# Side-chain swaps in an antibody Fv against a DUF3791 protein

The target was a DUF3791 domain-containing protein from Prevotellaceae. Its binding site was largely helical, mixing aromatic and aliphatic side chains with polar and charged ones.

Target sequence: MFSVKDIAEYIVALIAAFANYYQMTEVEAYRYLSSHGAIKVAHDFYDVMHTQSFDDMVQSMASYCRRNGGSL

Starting Fv: VH: QVQLVQSGAEVKKPGSSVKVSCKASGGNMDDYAISWVRQAPGQGLEYLGEVISILDDANYNKKFKGRVTITADKSTSTAYMELSSLRSEDTAVYYCARGNNKSGSDSYILAYWGQGTMVTVSS VL: DVVMTQSPLSLPVTLGQPASISCRSSQSLSLFGGSNYLNWFQQRPGQSPRRLIYKASNRDSGVPDRFSGSGSGTDFTLKISRVEAEDVGVYYCMQSVQFPQTFGQGTKLEIK

Modelled complex:
Amino acid sequence: MFSVKDIAEYIVALIAAFANYYQMTEVEAYRYLSSHGAIKVAHDFYDVMHTQSFDDMVQSMASYCRRNGGSL
Amino acid sequence: QVQLVQSGAEVKKPGSSVKVSCKASGGNMDDYAISWVRQAPGQGLEYLGEVISILDDANYNKKFKGRVTITADKSTSTAYMELSSLRSEDTAVYYCARGNNKSGSDSYILAYWGQGTMVTVSS
Amino acid sequence: DVVMTQSPLSLPVTLGQPASISCRSSQSLSLFGGSNYLNWFQQRPGQSPRRLIYKASNRDSGVPDRFSGSGSGTDFTLKISRVEAEDVGVYYCMQSVQFPQTFGQGTKLEIK
Repeated sequence: MFSVKDIAEYIVALIAAFANYYQMTEVEAYRYLSSHGAIKVAHDFYDVMHTQSFDDMVQSMASYCRRNGGSL
Repeated sequence: QVQLVQSGAEVKKPGSSVKVSCKASGGNMDDYAISWVRQAPGQGLEYLGEVISILDDANYNKKFKGRVTITADKSTSTAYMELSSLRSEDTAVYYCARGNNKSGSDSYILAYWGQGTMVTVSS
Repeated sequence: DVVMTQSPLSLPVTLGQPASISCRSSQSLSLFGGSNYLNWFQQRPGQSPRRLIYKASNRDSGVPDRFSGSGSGTDFTLKISRVEAEDVGVYYCMQSVQFPQTFGQGTKLEIK
């Protein structure tokens, strides 16, 4: 299916937006999001998430991470 | 087998609220989003919003100016849509819908639809 | 909001003949990976909508192969190769690139 590229590009952009919002490196953002299951959620719910703003989805991912052991 | 069963028809007065339920079977509510769409008599389809249970997140069409609230109860696999400050133009059939659960090969938006709930707003 | 415009709004067709419905969007529904986030729905009289096509050209399970979708960017088409009596109803396109998802006005297909 051709959507694999769209999902990958979205996840990269979302990591960058998260990193910018929390003033960390993209590597740090990726590690944080991945370790709390948020990357898998972004992959699995791409079709609904990509229609929203990055600001809103960064906040939703942060909230999800906090429910799954995250400190941010 | 995916099935979405909605609550029964409602007749409401202007200014009141309505809460429509949508019980989903066939899978875990954390694996999909539930969307709400309405259709006024003889008119087209209009998207109200969605709830994404795993994110504990809901998104609302700004056209409704905060009158819509969409929630999900994971323990009963039931989503709810509440519309407040009802007006006569809110008379419509309200549908819930969900996706296919899976990303990748299939889109999971609006693949399965409930039977619809008629909400009539009249004085 | 993305505006979706369908034509025609009324489509009388002779049984067994082809039908074609056009849908145009106010902005591109293509994303960088090449997918077009355009969906087609059928609503038979008195029934709930049924998804026919997702991502412009992918037929849903159980949808007859006489239905096909095509197009990219801002211009999309739903085709029925040979109209059957059960195809009577209203057809809607919907974009799923930008919230809120928005629908075209609908095309009422009738047998003449």

The structures and outcomes described here were all computed, not measured. Heavy- and light-chain residues carry the prefixes H: and L:, target residues carry none, and numbering is sequential along each chain. Each variant was built on the best design so far, called the baseline, and its swaps were kept only if it improved on that design.

## L:Leu31→Asn, L:Lys55→Glu and L:Gln101→Ile

All three original residues were peripheral: L:Leu31 brushed Asp6, Tyr46 and His50, L:Lys55 grazed Ser3, and L:Gln101 grazed Thr51. In this variant, predicted binding was about as strong as in the baseline. L:Glu55 packed against Phe2 and hydrogen-bonded to its backbone, L:Asn31 stayed marginal, and L:Ile101 made no lasting contact. The gain at Phe2 may have been small or offset.

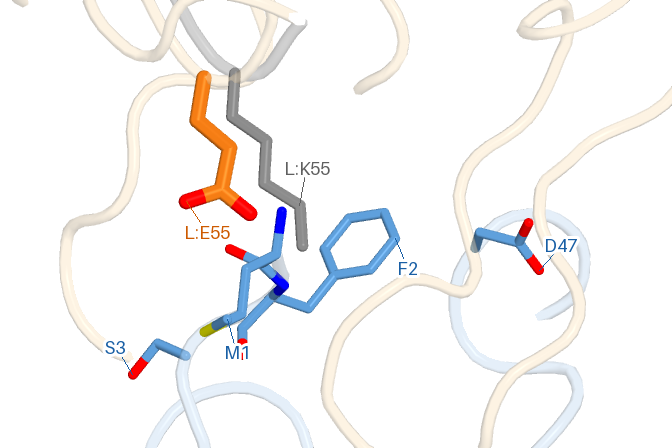
L:Lys55→Glu is shown with the old side chain in gray, the new one in orange, and target residues Met1, Phe2, Ser3 and Asp47 in blue. Here and below, any dashes link polar atoms that lie close in one sampled model; the description keeps to bonds found in a majority of the models.

## H:Ala33→Pro, H:Glu50→Lys and H:Ile52→Leu

H:Ile52 rested on Phe45 and Val48, while H:Ala33 and H:Glu50 skirted the same patch. The variant was predicted to bind more weakly. H:Pro33 and H:Lys50 both met Val48, but H:Leu52 kept only Phe45. The altered branching, the charge reversal or the rigid proline could each have been responsible.

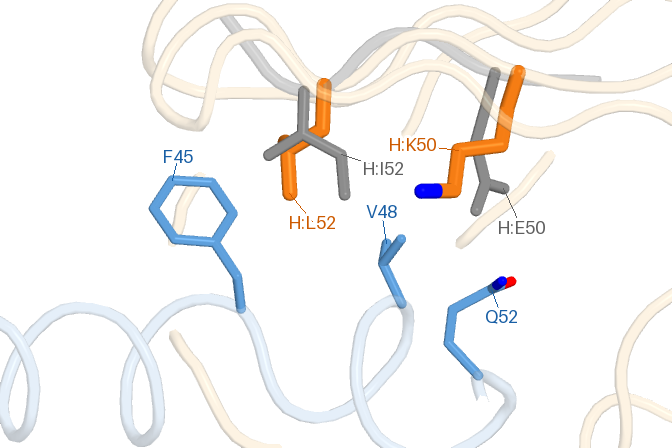
H:Ile52→Leu and H:Glu50→Lys are shown with Phe45, Val48 and Gln52.

## H:Ser105→Arg

H:Ser105, in CDR-H3, only grazed Met1. The Fv carrying arginine roughly matched the baseline in modelled binding. The new side chain found no stable partner, which probably explained why its charge mattered little.

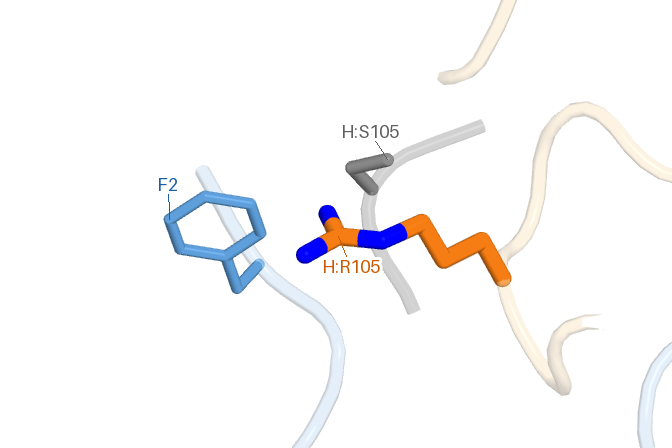
H:Ser105→Arg is shown with Phe2, the old binder superimposed on the new pose.

## H:Tyr108→Val, L:Ser35→Arg and L:Phe99→Leu

H:Tyr108 hydrogen-bonded to the Tyr46 backbone and lay against Asp47, L:Ser35 skimmed Phe2, Ser3 and Asp6, and L:Phe99 covered Thr51 and Gln52. Here predicted binding went down. H:Val108 kept Asp47 but lost Tyr46, and L:Leu99 retained only a backbone bond to Thr51. Removing the aromatic rings plausibly cost more than L:Arg35 gained against Phe2 and Ser3.

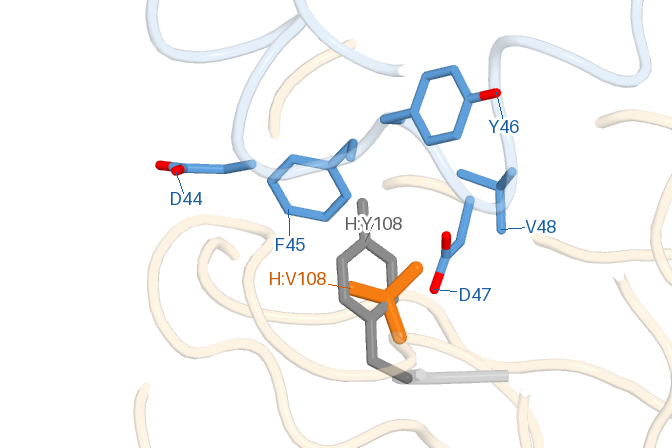
H:Tyr108→Val is shown with the target stretch from Asp44 to Val48.

## L:Leu31→Gln and L:Phe99→Asn

L:Leu31 lay at the edge of the site, whereas L:Phe99 combined ring packing with a backbone bond to Thr51. These swaps held computed binding about steady. L:Gln31 remained peripheral, and L:Asn99 preserved the backbone bond and the Gln52 contact. A main-chain bond needs no particular side chain, which may have made the ring dispensable.

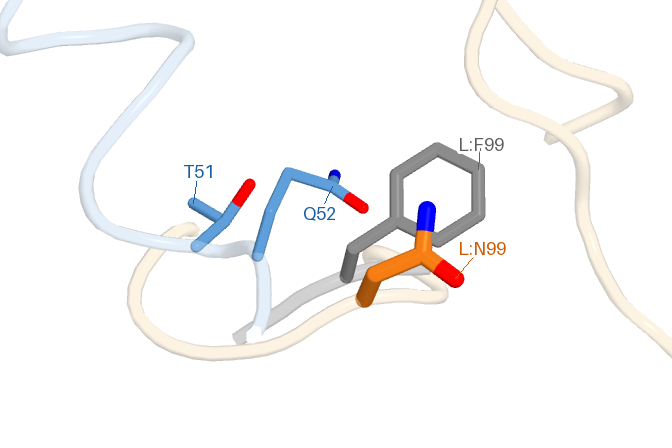
L:Phe99→Asn is shown with Thr51 and Gln52.

## H:Ser105→Thr and L:Tyr37→Val

H:Ser105 scarcely reached Met1, but L:Tyr37, in CDR-L1, hydrogen-bonded to Asp6 and packed against Tyr46 and His50. With both swaps in place, the Fv was predicted to bind more loosely. L:Val37 exchanged those partners for Phe2, while H:Thr105 stayed marginal. The lost tyrosine seemed the likelier cause, since H:Ser105 had already tolerated replacement.

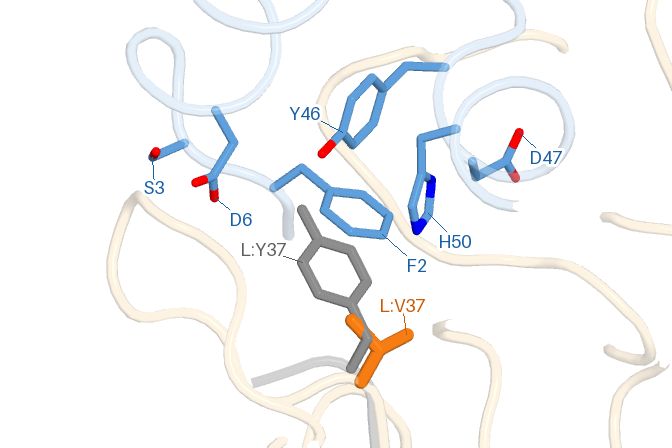
L:Tyr37→Val is shown with target residues including Phe2, Asp6, Tyr46 and His50.

## L:Leu31→Lys

L:Leu31, also in CDR-L1, made only glancing contact with Asp6, Tyr46 and His50. With lysine there, predicted binding was stronger, and this variant became the baseline. L:Lys31 packed against His50 and hydrogen-bonded to its backbone. Its long, flexible chain probably brought a donor within reach of a carbonyl that neither asparagine nor glutamine had engaged.

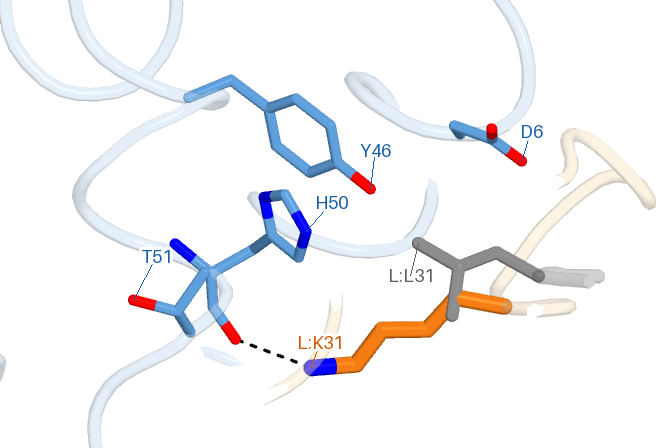
L:Leu31→Lys is shown with Asp6, Tyr46, His50 and Thr51.

## L:Tyr37→Val

In the new baseline, L:Tyr37 hydrogen-bonded to Asp6 and Tyr46 and lay against Tyr46 and His50. The Fv carrying valine fell short of the baseline in predicted binding. L:Val37 merely brushed His50, and although L:Phe32 picked up packing against Tyr46 and His50, this apparently could not replace the tyrosine. This time the loss could be assigned to a single swap.

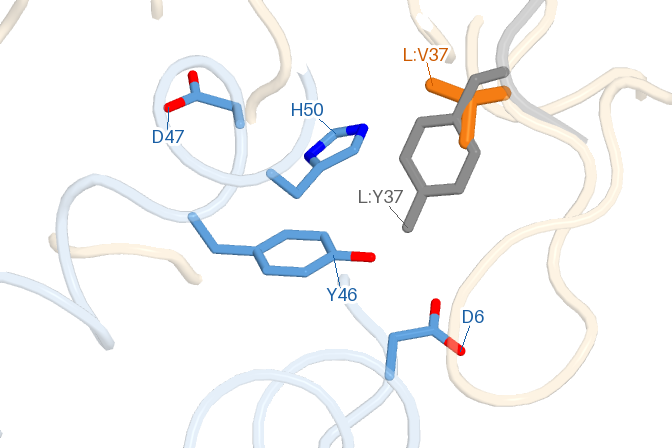
L:Tyr37→Val is shown with Asp6, Tyr46, Asp47 and His50.

## H:Ile54→Val and H:Ser107→Glu

H:Ile54, in CDR-H2, sat against Val41, Phe45 and Tyr64, while H:Ser107 grazed Asp47. The prediction was for weaker binding. H:Val54 kept Phe45 and its backbone bond to Arg67 but lost Val41 and Tyr64, and H:Glu107 stayed at the fringe of Asp47. Either poorer hydrophobic packing or repulsion between the carboxylates could have accounted for the decline.

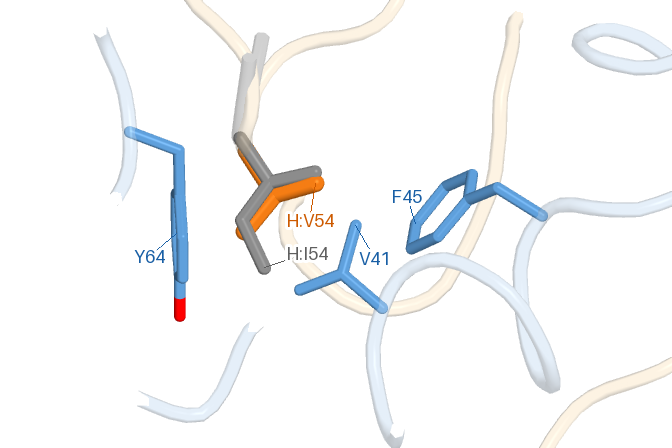
H:Ile54→Val is shown with Val41, Phe45 and Tyr64.

## H:Leu55→Thr and H:Asp106→Met

H:Leu55 lay among Val41, Met49, Met61 and Tyr64, whereas H:Asp106 hardly met Asp47. The swaps lowered predicted binding. H:Thr55 packed only against Tyr64, and neighbouring H:Ile54 lost Val41 and its bond to Arg67. H:Met106 reached Ile7, but a short, polar threonine was probably a poor match for the hydrophobic surface that leucine had covered.

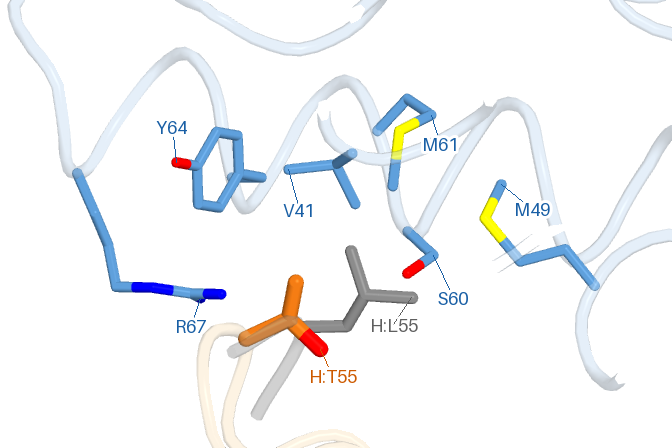
H:Leu55→Thr is shown with Val41, Met49, Ser60, Met61, Tyr64 and Arg67.

## H:Ser107→Gln

H:Ser107 touched Asp47 only lightly. With glutamine in its place, the Fv was expected to bind much as before. H:Gln107 was equally peripheral, suggesting that a larger neutral residue fitted here, although this left the effect of glutamate's charge unresolved.

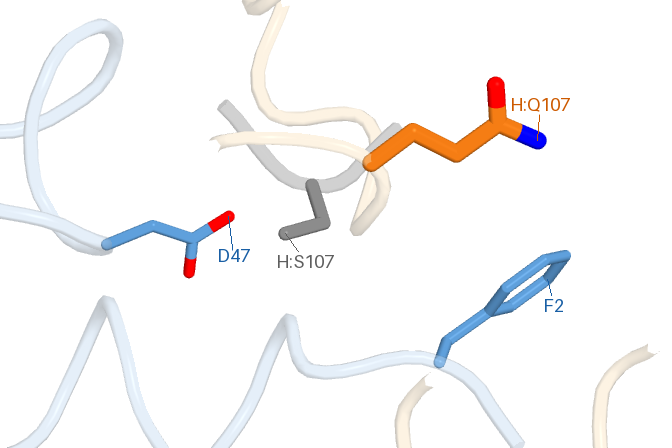
H:Ser107→Gln is shown with Phe2 and Asp47.

## H:Ile54→Tyr and L:Phe32→Leu

H:Ile54 covered Val41, Phe45 and Tyr64, and L:Phe32 leaned on Glu9 and Tyr10. In this variant, predicted binding was far weaker than in the baseline. H:Tyr54 gained a hydrogen bond to Tyr64 but lost Val41 and the Arg67 bond, while H:Leu55 lost Met49 and L:Leu32 lost Tyr10. The bulky ring may have unseated CDR-H2, though the light-chain swap could also have contributed.

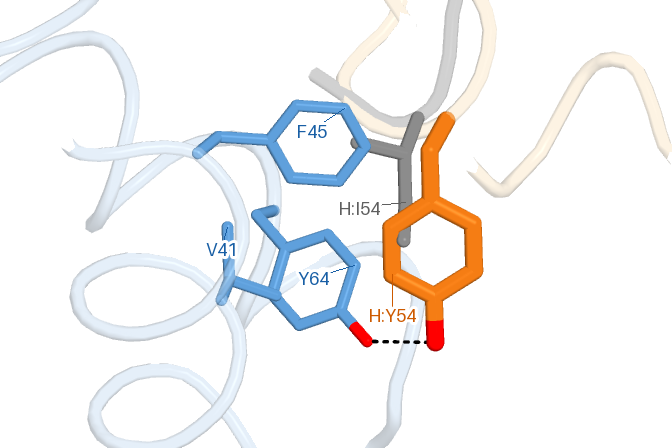
H:Ile54→Tyr is shown with Val41, Phe45 and Tyr64.

## H:Gly104→Ala

H:Gly104, in CDR-H3, had no persistent contact with the target. The alanine variant was about level with the baseline in modelled binding. Its methyl group met His43, a contact presumably too small to matter.

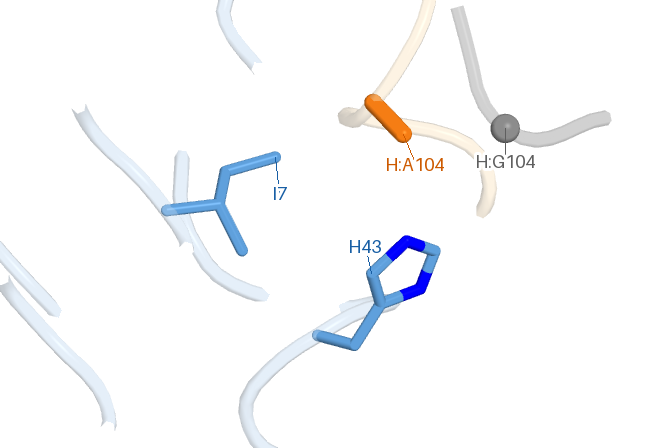
H:Gly104→Ala is shown with Ile7 and His43, the old binder superimposed on the new pose.

## H:Asp57→Ser

H:Asp57, in CDR-H2, hydrogen-bonded to Ser60. Predicted binding stayed essentially flat after the swap. H:Ser57 only grazed Ser60, so the original bond had probably contributed little, as is common when water competes for a polar group.

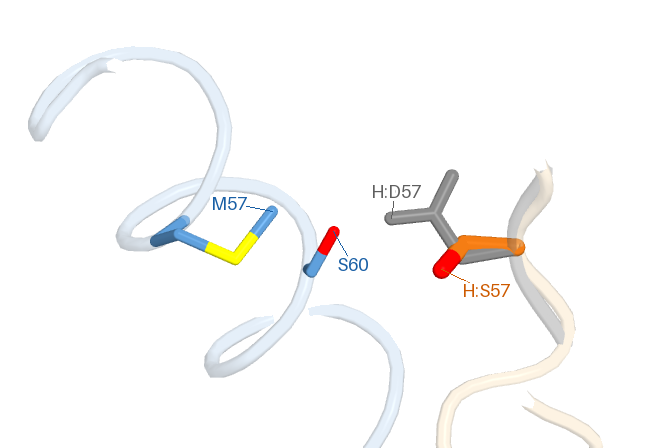
H:Asp57→Ser is shown with Met57 and Ser60 of the target.

## L:Tyr37→Phe

This swap removed only the hydroxyl of L:Tyr37, a residue that hydrogen-bonded to Asp6 and Tyr46. It lowered predicted binding sharply. L:Phe37 still packed against Tyr46 and His50, but the hydrogen bonds were gone. The hydroxyl therefore appeared central, perhaps because a bare ring left nearby polar groups shielded from water yet unpaired.

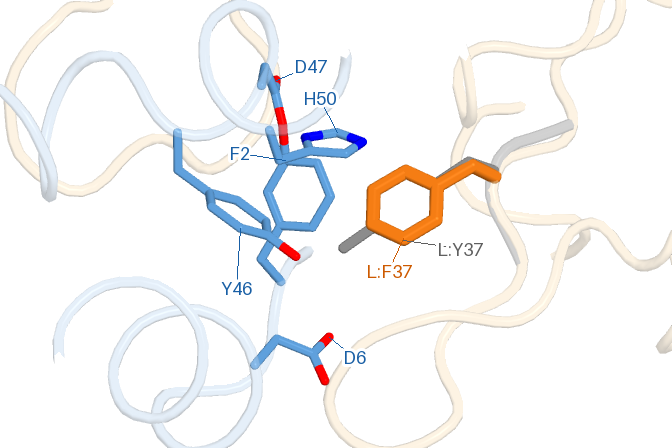
L:Tyr37→Phe is shown with Phe2, Asp6, Tyr46, Asp47 and His50.

## H:Asp57→Tyr, H:Asp106→Gly and L:Gln101→Tyr

H:Asp57 bonded to Ser60, while H:Asp106 and L:Gln101 skimmed Asp47 and Thr51, respectively. With these swaps, the Fv was predicted to bind more tightly, and all three joined L:Lys31 in the baseline.

H:Tyr57 hydrogen-bonded to the target's Gln52 and Asp56 and packed against them and Met57. L:Tyr101 settled on Thr51, H:Asn59 gained a bond to Gln52, and H:Gly106 made no stable contact. The tyrosines probably covered surface that smaller residues had left open, outweighing some packing lost by H:Ile52 and H:Leu55. Removing negative charge near an acidic site may also have helped, and no single swap could be credited.

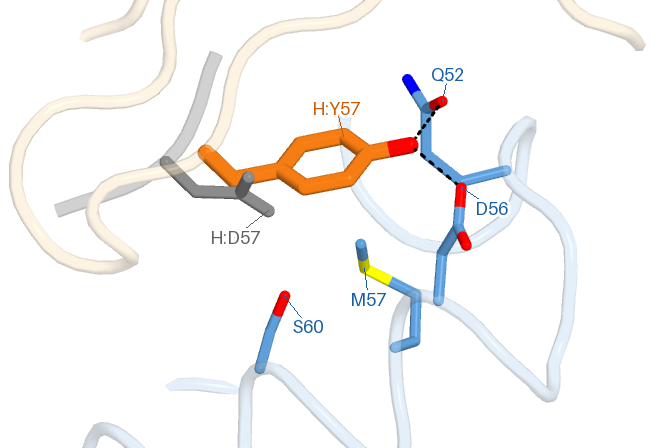
H:Asp57→Tyr is shown with Gln52, Asp56, Met57 and Ser60 of the target.

## H:Ile54→Val, H:Lys102→Arg and H:Ser103→Thr

H:Ile54 still met Val41, Phe45 and Tyr64, H:Lys102 had no regular partner, and H:Ser103 brushed His43 and Asp44. Predicted binding was about as strong as in the baseline. H:Val54 lost Val41 but this time kept Tyr64, H:Arg102 reached Phe45, and H:Thr103 made no lasting contact. The retained and added packing may have cushioned the shortening of the isoleucine.

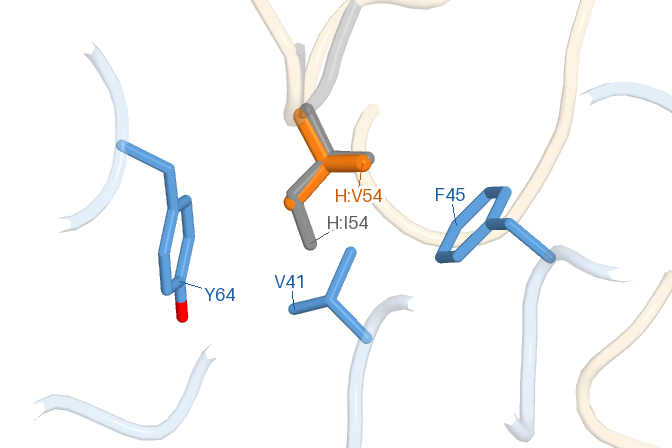
H:Ile54→Val is shown with Val41, Phe45 and Tyr64.

## H:Lys102→Arg and L:Lys55→Gln

H:Lys102 lacked a stable contact, while L:Lys55, in CDR-L2, now formed a salt bridge with Asp47. The Fv carrying both swaps outperformed the baseline in predicted binding and replaced it. L:Gln55 gave up the salt bridge and packed against Phe2, whereas H:Arg102 had no consistent partner here. Packing may have been worth more than the ion pair, but the contacts did not clearly explain the gain, and neither swap was tested alone.

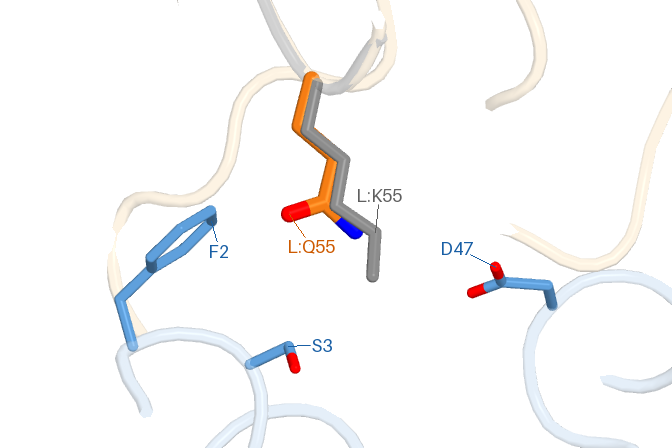
L:Lys55→Gln is shown with Phe2, Ser3 and Asp47.

## The resulting design and the target's preferences

The best design overall combined H:Asp57→Tyr, H:Lys102→Arg, H:Asp106→Gly, L:Leu31→Lys, L:Lys55→Gln and L:Gln101→Tyr. It was predicted to bind far better than the starting Fv, and its interface was modelled with confidence.

Final Fv: VH: QVQLVQSGAEVKKPGSSVKVSCKASGGNMDDYAISWVRQAPGQGLEYLGEVISILDYANYNKKFKGRVTITADKSTSTAYMELSSLRSEDTAVYYCARGNNRSGSGSYILAYWGQGTMVTVSS VL: DVVMTQSPLSLPVTLGQPASISCRSSQSLSKFGGSNYLNWFQQRPGQSPRRLIYQASNRDSGVPDRFSGSGSGTDFTLKISRVEAEDVGVYYCMQSVQFPYTFGQGTKLEIK

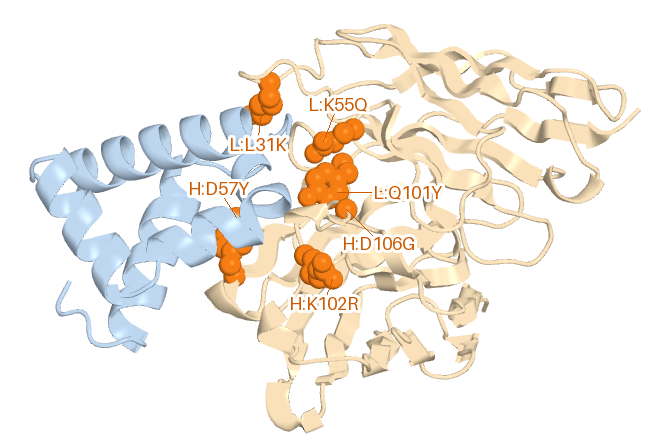
The final complex is shown with the target in pale blue, the binder in pale orange, and side chains that differ from the start as orange spheres.

On the light chain, the predictions most clearly favored L:Tyr37, with its ring against Tyr46 and His50 and its hydroxyl available to Asp6 and Tyr46. They also favored a long donor, L:Lys31, that could reach the His50 backbone. Single swaps supported both conclusions.

The other preferences rested on combined swaps. The predictions favored the aliphatic H:Ile52, H:Ile54 and H:Leu55 over the hydrophobic surface formed by Val41, Phe45, Val48, Met49 and Tyr64, and H:Tyr108 beside the stretch from Asp44 to Asp47. Gains came with tyrosines facing Thr51, Gln52 and Asp56 (L:Tyr101 and H:Tyr57) and with the neutral L:Gln55 beside Phe2.

The changes to avoid were removing the hydroxyl or ring of L:Tyr37 and, less certainly, replacing H:Ile54 with a bulky ring, H:Leu55 with a small polar residue, or H:Tyr108 with a short aliphatic one. Single swaps at the peripheral H:Gly104, H:Ser105 and H:Ser107 made little difference to predicted binding.